Designing a nanobody against an Actinoplanes single-stranded DNA-binding protein

Target, a single-stranded DNA-binding protein from Actinoplanes: MHQHILSGRLGRQPQLRFTNTSGAAVCNLALAHDRWIRDANDQWEKVGTQWYDVTVWGELAERCSEYAKGTKVIVNLRDDLKPRTFRRGDGTVGVALEVTANTVEAMQERQPKDDDAATEPPIDAYEPQEHELASAA

Starting nanobody: QVQLVESGGGLVQAGGSLRLSCAASGSTFSDLTVGWYRQAPGKQRDFLAVITDKDKLYYADSVKGRFTISRDNAKNTAYLQMNSLKVEDTAVYYCAAKERGELGFGYWGQGTQVTVSS

Predicted structure:
Amino acid sequence: MHQHILSGRLGRQPQLRFTNTSGAAVCNLALAHDRWIRDANDQWEKVGTQWYDVTVWGELAERCSEYAKGTKVIVNLRDDLKPRTFRRGDGTVGVALEVTANTVEAMQERQPKDDDAATEPPIDAYEPQEHELASAA
Amino acid sequence: QVQLVESGGGLVQAGGSLRLSCAASGSTFSDLTVGWYRQAPGKQRDFLAVITDKDKLYYADSVKGRFTISRDNAKNTAYLQMNSLKVEDTAVYYCAAKERGELGFGYWGQGTQVTVSS
């Protein structure tokens, strides 16, 4: 078992959904995690963005659905992380990491970096299965 | 224990309207999240609409703009107004509820049949 804690920004407005089986509340967060390095001049440079398709359940899903695009969050992720490919608008292929979060906390109320976006959120959200709910409870 | 009873189903012509009711008992109604589902023969149960305990509304894309969920807390009743009905809307319609803090719907009605004829 391993745990991941990271921060990122929401690439779009989260939307609350309810499953067909038990009606469990679920929300998918398109989380952009920017990578920064120090360049040769000891200055920070953004070198890429890793997308996470983060699933949250229950009351956490309800709370997260109220976040706006660009909200900075810190997430505690489960060890169910798996890659999914998607096609960007320009035809290139990206990879998103699908995962479930145990916790999500908002860090700041502003500063989406929309003007820096070289990549877009994944086109399709993955549809979580209800067996994944057991670890959220 | 919450009990739910649906009513208002029946036969309707395509393009017509029906209003379904869901009467609840056994808990403080305003604390419930109430949803509507349907199931056509041979198909999986489909989510339609939900009204939360904070009166937030969510709809499936397939019914958005045609169906409206609402509630009357004084009557312990939720409603589903269904307009512009299509033959594809033929199904048994179920009311479901969950109490605040529950992850999913633990209470389900017995269902009411809606049949849309062409």
């Amino acid at each position: 078992m391993h745990q991941h804690i990271l921060s990122g920004r929401l690439g779009r407005q989260p939307q609350l959904r309810f499953t067909n089986t038990s009606g469990a509340a679920v929300c998918n967060l398109a989380l952009a995690h920017d990578r920064w390095i120090r360049d040769a001049n000891d200055q920070w440079e953004k070198v890429g963005t890793q997308w996470y398709d983060v699933t949250v359940w229950g009351e956490l899903a309800e709370r997260c659905s109220e976040y706006a695009k660009g909200t900075k969050v810190i997430v505690n992720l489960r060890d169910d992380l798996k890659p999914r490919t998607f096609r960007r608008g320009d035809g290139t292929v990206g990879v998103a990491l699908e995962v479930t979060a145990n916790t999500v906390e908002a860090m700041q109320e502003r500063q989406p970096k929309d003007d820096d976006a070289a990549t877009e959120p994944p086109i399709d959200a993955y549809e979580p299965q209800e067996h994944e709910l057991a670890s959220a409870a | 224990q919450v009990q739910l009873v649906e009513s208002g189903g029946g036969l309707v012509q395509a393009g017509g309207s029906l209003r379904l009711s869901c009467a609840a008992s056994g808990s403080t109604f305003s604390d419930l999240t109430v949803g509507w589902y349907r199931q056509a023969p041979g198909k999986q149960r489909d989510f339609l609409a939900v009204i939360t305990d904070k009166d937030k509304l969510y709809y499936a894309d397939s019914v958005k703009g045609r169906f409206t969920i609402s509630r009357d807390n004084a009557k312990n009743t939720a409603y589903l107004q269904m307009n512009s009905l299509k033959v594809e809307d033929t199904a048994v319609y179920y009311c479901a509820a969950k109490e605040r803090g529950e992850l999913g719907f633990g209470y389900w009605g017995q269902g009411t049949q809606v049949t849309v004829s062409s």

The site comprises the target's strand and loop from L16 to A25 and an acidic helix bearing E59, E62 and E66. The binder's Y37, R45 and F47 hydrogen-bond around target T19 to T21, while its F47, V50 and Y58 lie against target F18. Numbering is sequential along each chain. All structures and binding outcomes here are computed, not measured.

Each design changes the binder and is compared with the incumbent, the best so far. Its changes carry forward only if it becomes the incumbent.

What happens with K56D in CDR2, plus G101M and L103W in CDR3?

Result: This is a far poorer predicted binder, with no reliable pose. K56 originally forms a salt bridge with target E66, which aspartate might repel. G101's backbone bond to target E59 and L103's packing on target L133 and A137 are also at stake.

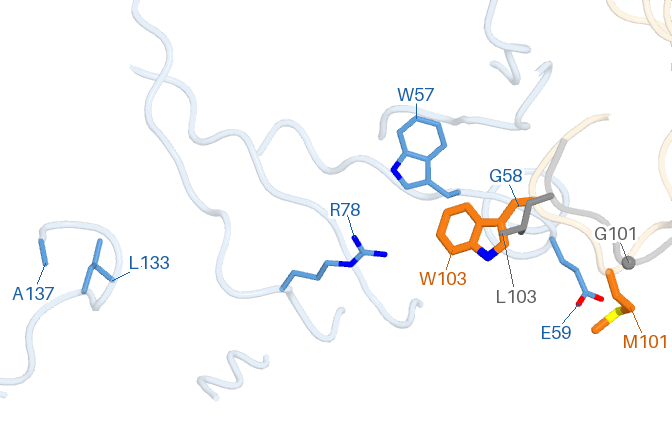
L103W and G101M near target W57, E59 and L133, with old side chains gray, new ones orange and target residues blue. Dashes in these pictures mark polar contacts in a single prediction; some don't hold up in repeat predictions, and the text doesn't count them.

How do Y58A in CDR2 and G101N fare?

Result: They are predicted to impair binding, and the placement is uncertain. Alanine removes the ring lying on target L16 and F18, though replacing the flexible glycine could also matter.

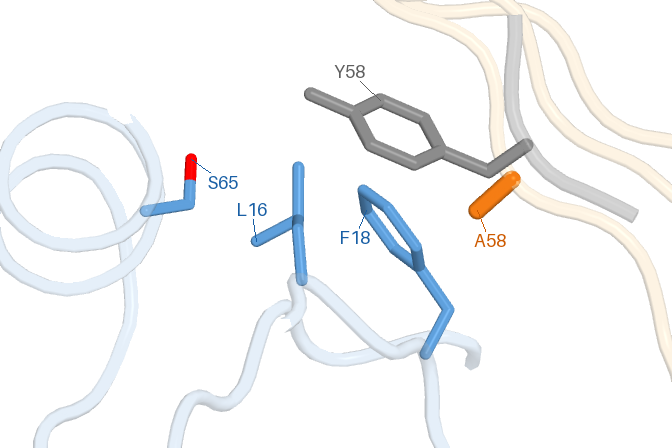
Y58A beside target L16, F18 and S65.

What about K56L with R100F and L103Y in CDR3?

Result: The design scores far below the incumbent and has no dependable pose. Two positive charges disappear near an acidic helix, a plausible cost, although R100 only grazes target E59 beforehand.

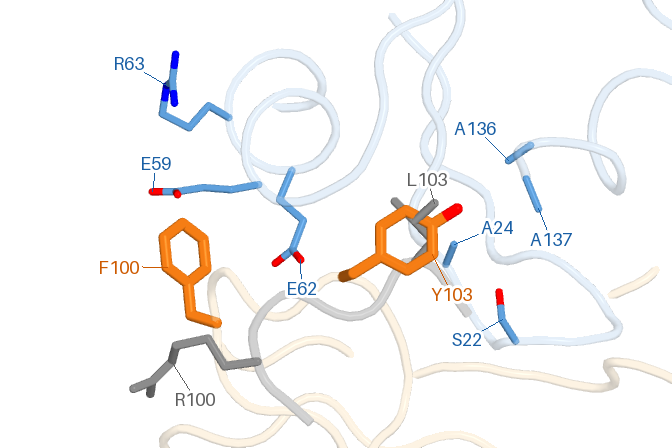
L103Y and R100F near target A24, E59 and E62.

Now take K54V and Y58N, both in CDR2. What follows?

Result: This is a better predicted binder and becomes the incumbent. N58 trades ring packing for a hydrogen bond to the backbone of target L16, while position 54 makes no lasting contact before or after. Binder K98 and F105 gain packing on target F18, perhaps offsetting the lost K56 salt bridge and backbone bonds to target N20 and S22.

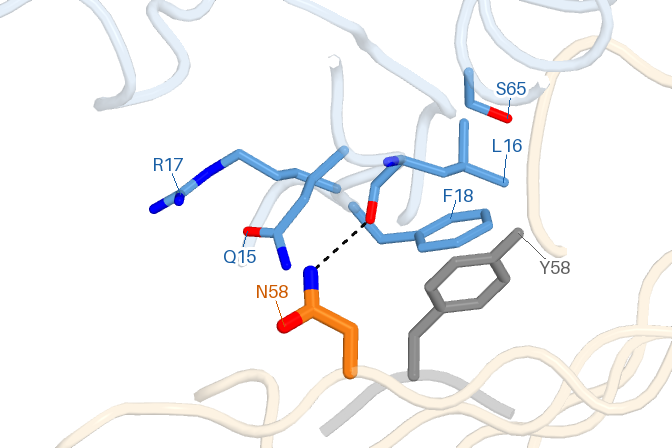
Y58N beside target L16, R17 and F18.

What if N58Y restores the tyrosine, alongside T28I in CDR1?

Result: The design scores far below the incumbent. Y58 packs on target L16 and F18 again, the pose shifts, and binder K98 and F105 leave F18. Position 28 has no stable contact either way, making tyrosine the likelier cause.

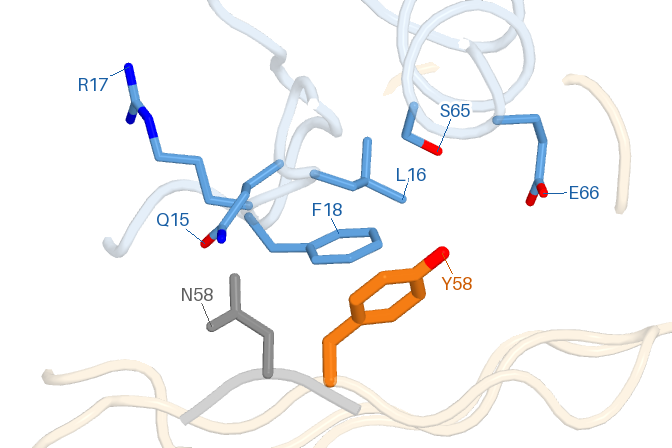
N58Y beside target L16 and F18.

And N58Y with two lysine-to-arginine changes, K56R and K98R?

Result: Predicted binding is greatly impaired. R56 forms a salt bridge with target E66, and R98 retains the one with E62 but leaves F18. The pose shifts again, losing the backbone bonds from binder N58 to target L16 and from binder L103 to target A25.

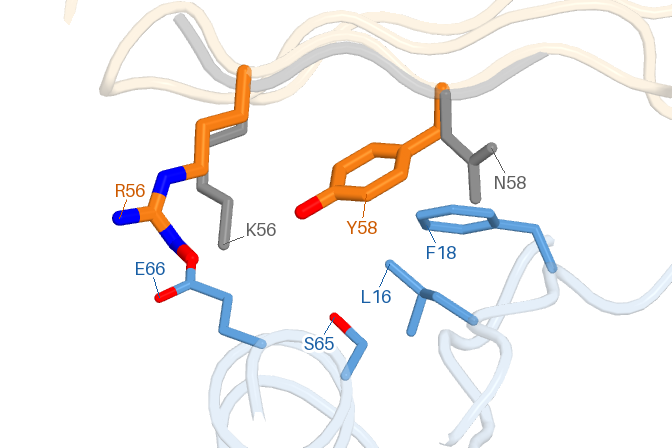
N58Y and K56R in superposed binders, near target L16, F18 and E66.

Does CDR3 accept G101K and F105K?

Result: This is a much poorer predicted binder, with no trustworthy pose. In the incumbent, G101's backbone bonds to target E62 and F105 packs on target F18 and G23. Lysine may suit that nonpolar patch poorly, whatever the charge of the nearby helix.

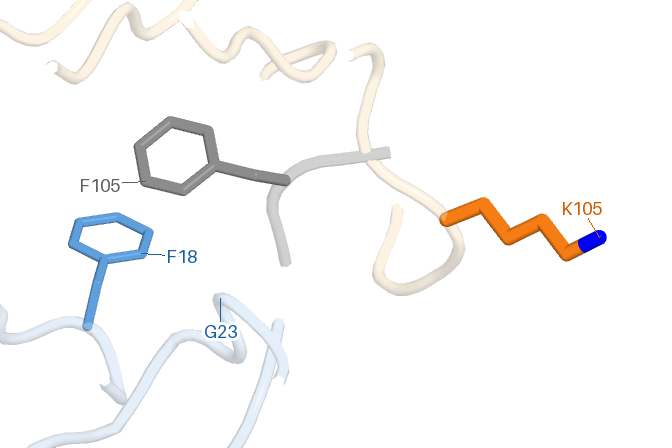
F105K laid onto the incumbent's pose, beside target F18 and G23.

What do G101A and L103Y do together?

Result: They are predicted to improve binding, giving a new incumbent. Y103 keeps the backbone bond to target A25 and packs on A24, W57 and G58, where leucine touched L133. Its broad ring plausibly covers this surface better. A101 loses the bond to target E62, but binder T33 gains one. The earlier loss involving L103Y may therefore reflect its companion changes or the different starting point.

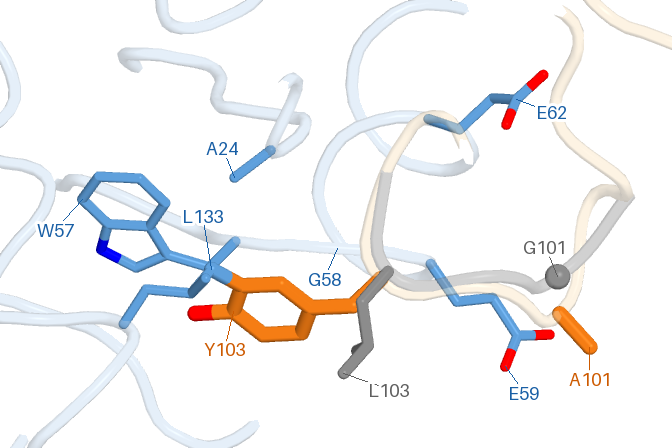
L103Y and G101A near target A24, W57, G58 and E59.

How about Y103M with its neighbour G104I?

Result: The pair scores far below the incumbent. M103 touches target L133, giving up both the ring's packing and the A25 bond. I104 adds contact with target S22 to A24, but binder F105 loses its backbone bond to G23, suggesting that the loop sits less well.

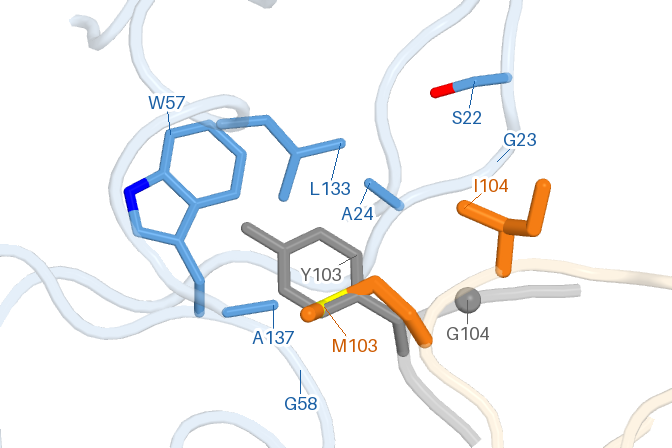
Y103M and G104I near target S22, A24, W57 and L133.

Where do N58Y, K98R and A101G lead?

Result: They give a far poorer predicted binder. Position 101 merely brushes target E59 either way. With Y58 the pose shifts once more, and binder position 98 leaves target F18 while T33 loses its bond to target E62.

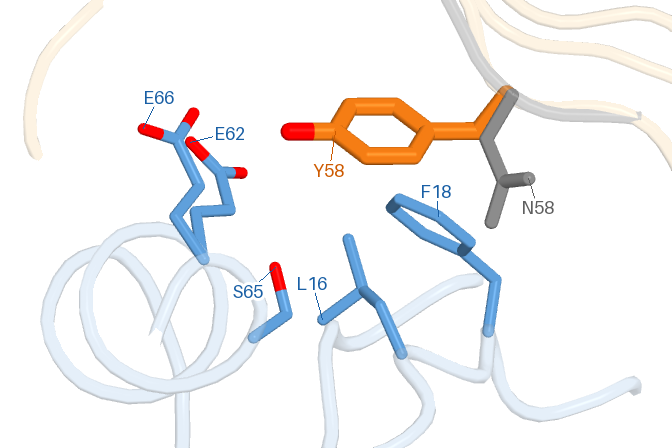
N58Y in superposed binders, near target L16, F18 and E62.

What comes of K56R, G104Q and F105V?

Result: The design scores above the incumbent and replaces it. R56 adds a hydrogen bond to the backbone of target E66, and Q104 packs on target A24, which glycine scarcely reached. V105 preserves phenylalanine's contacts with target F18 and G23, so a ring appears unnecessary there. Binder Y37, F47 and V50 gain packing along target L16 to F18. No single change can claim the credit.

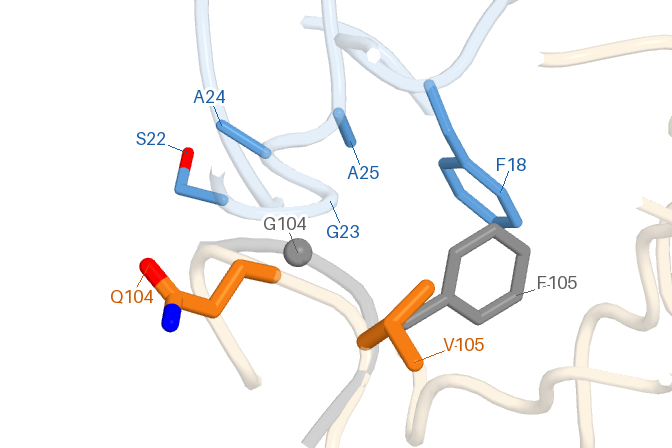
F105V and G104Q beside target F18, G23 and A24.

Consider V50Y and V54H in CDR2, with R100L. Which way does it go?

Result: Binding is predicted to suffer greatly. L100 still touches the helix but cannot make arginine's salt bridges to target E62 and E66, a likely cost. H54 largely withdraws from E66. Y50 keeps valine's contacts with target L16 and F18, although binder Y37 and F47 lose packing nearby.

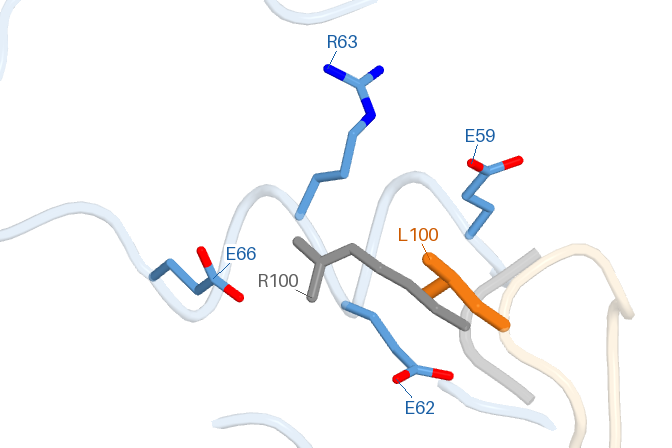
R100L facing target E59, E62 and E66.

What of L57F in CDR2, with Y103P and V105I?

Result: This is a poorer predicted binder. P103 holds the backbone bond to target A25 but loses the packing on A24, W57 and G58, the most evident cost. I105 matches valine's contacts, and F57 loses only a faint touch on target Q15.

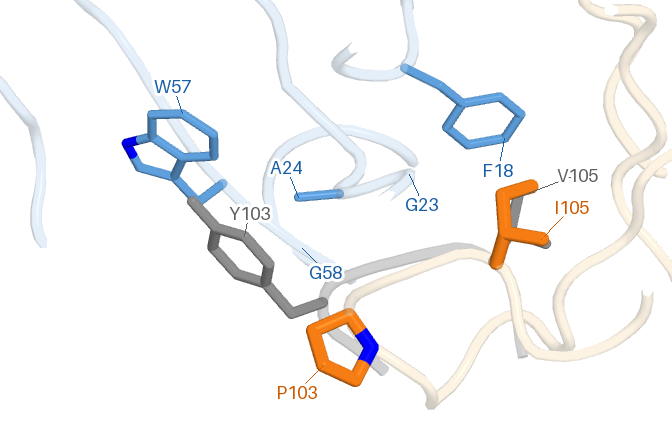
Y103P and V105I near target F18, A24 and W57.

How does CDR2 respond to the polar pair V54N and L57S?

Result: Predicted binding is about unchanged, so the incumbent stays. N54 hydrogen-bonds to target E66 where valine packed, while binder R56 loses its bond there, perhaps an even trade. S57, like leucine, hardly reaches target Q15.

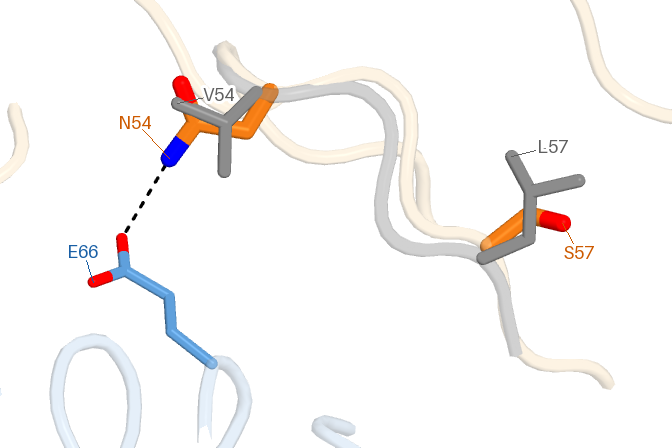
V54N and L57S, with target E66.

What happens with T33L and V34L in CDR1, plus R100S?

Result: The design scores far below the incumbent. L33 still packs on target F18 but cannot hydrogen-bond to E62. S100 offers E62 a hydrogen bond in place of salt bridges to E62 and E66, and L34 has no stable contact. The acidic helix probably misses its polar and charged partners.

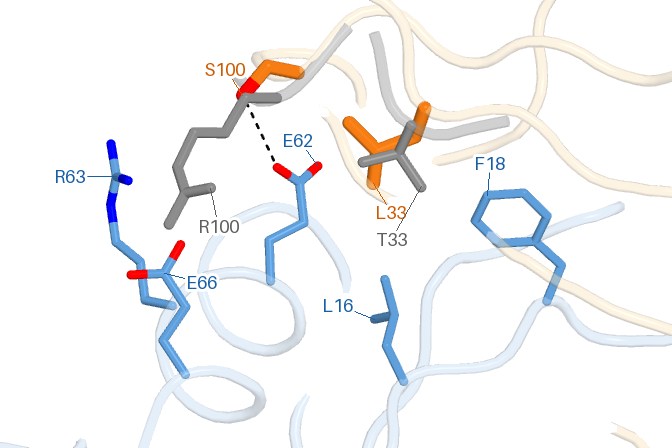
T33L and R100S near target F18, E62 and E66.

And V50W and D53R in CDR2, together with Y103D?

Result: This is a much poorer predicted binder, without a credible pose. D53R removes a negative charge near target E62 and E66, which looks sensible. However, tryptophan may crowd target L16 and F18, and aspartate discards the ring lying on target W57. The effects cannot be separated.

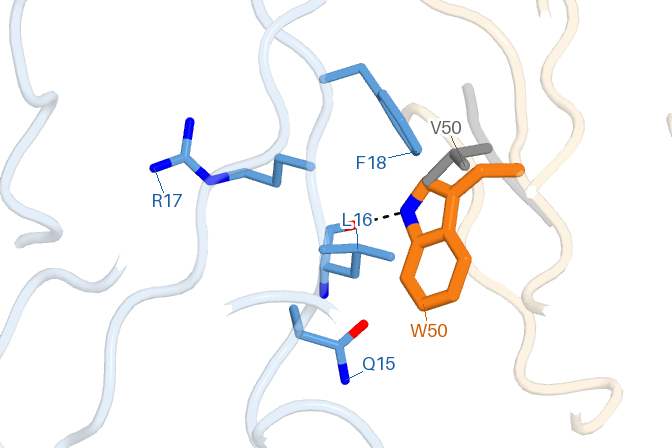
V50W beside target L16 and F18.

The best design overall carries K54V, K56R, Y58N, G101A, L103Y, G104Q and F105V. It is a far better predicted binder than the start, with a confidently modelled interface.

Its sequence: QVQLVESGGGLVQAGGSLRLSCAASGSTFSDLTVGWYRQAPGKQRDFLAVITDVDRLNYADSVKGRFTISRDNAKNTAYLQMNSLKVEDTAVYYCAAKERAEYQVGYWGQGTQVTVSS

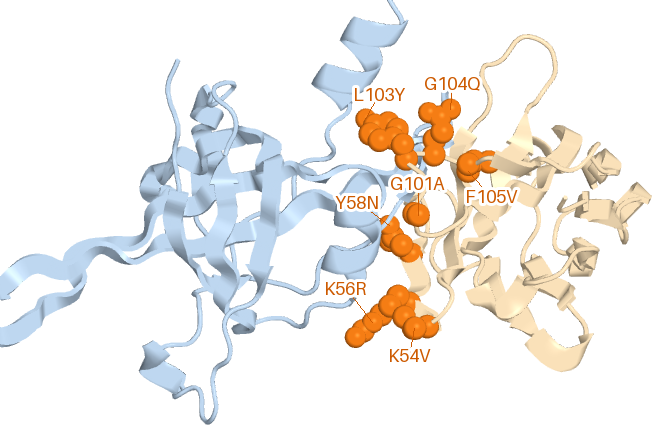
The final complex, with the target pale blue, the binder pale orange and changed side chains as orange spheres.

What does this target want? The predictions favor surrounding target F18 with binder T33, Y37, F47, V50, K98 and a nonpolar residue at 105, where valine suffices. They favor asparagine at binder 58 to bond with the backbone of target L16, and tyrosine at 103 to cover target A24, W57 and G58. Backbone bonds from binder 103 and 105 to target A25 and G23 hold CDR3 in place. For target E62 and E66, they favor positive side chains at binder 56, 98 and 100 and a hydrogen-bonding one at 33. Binder 54 and 57 appear more tolerant.

The predictions argue against restoring tyrosine at 58, removing the ring at 103 or the charge at 100, putting a bulky ring at 50, and placing lysine at 105. Because changes were always made in combination, each of these preferences is an inference.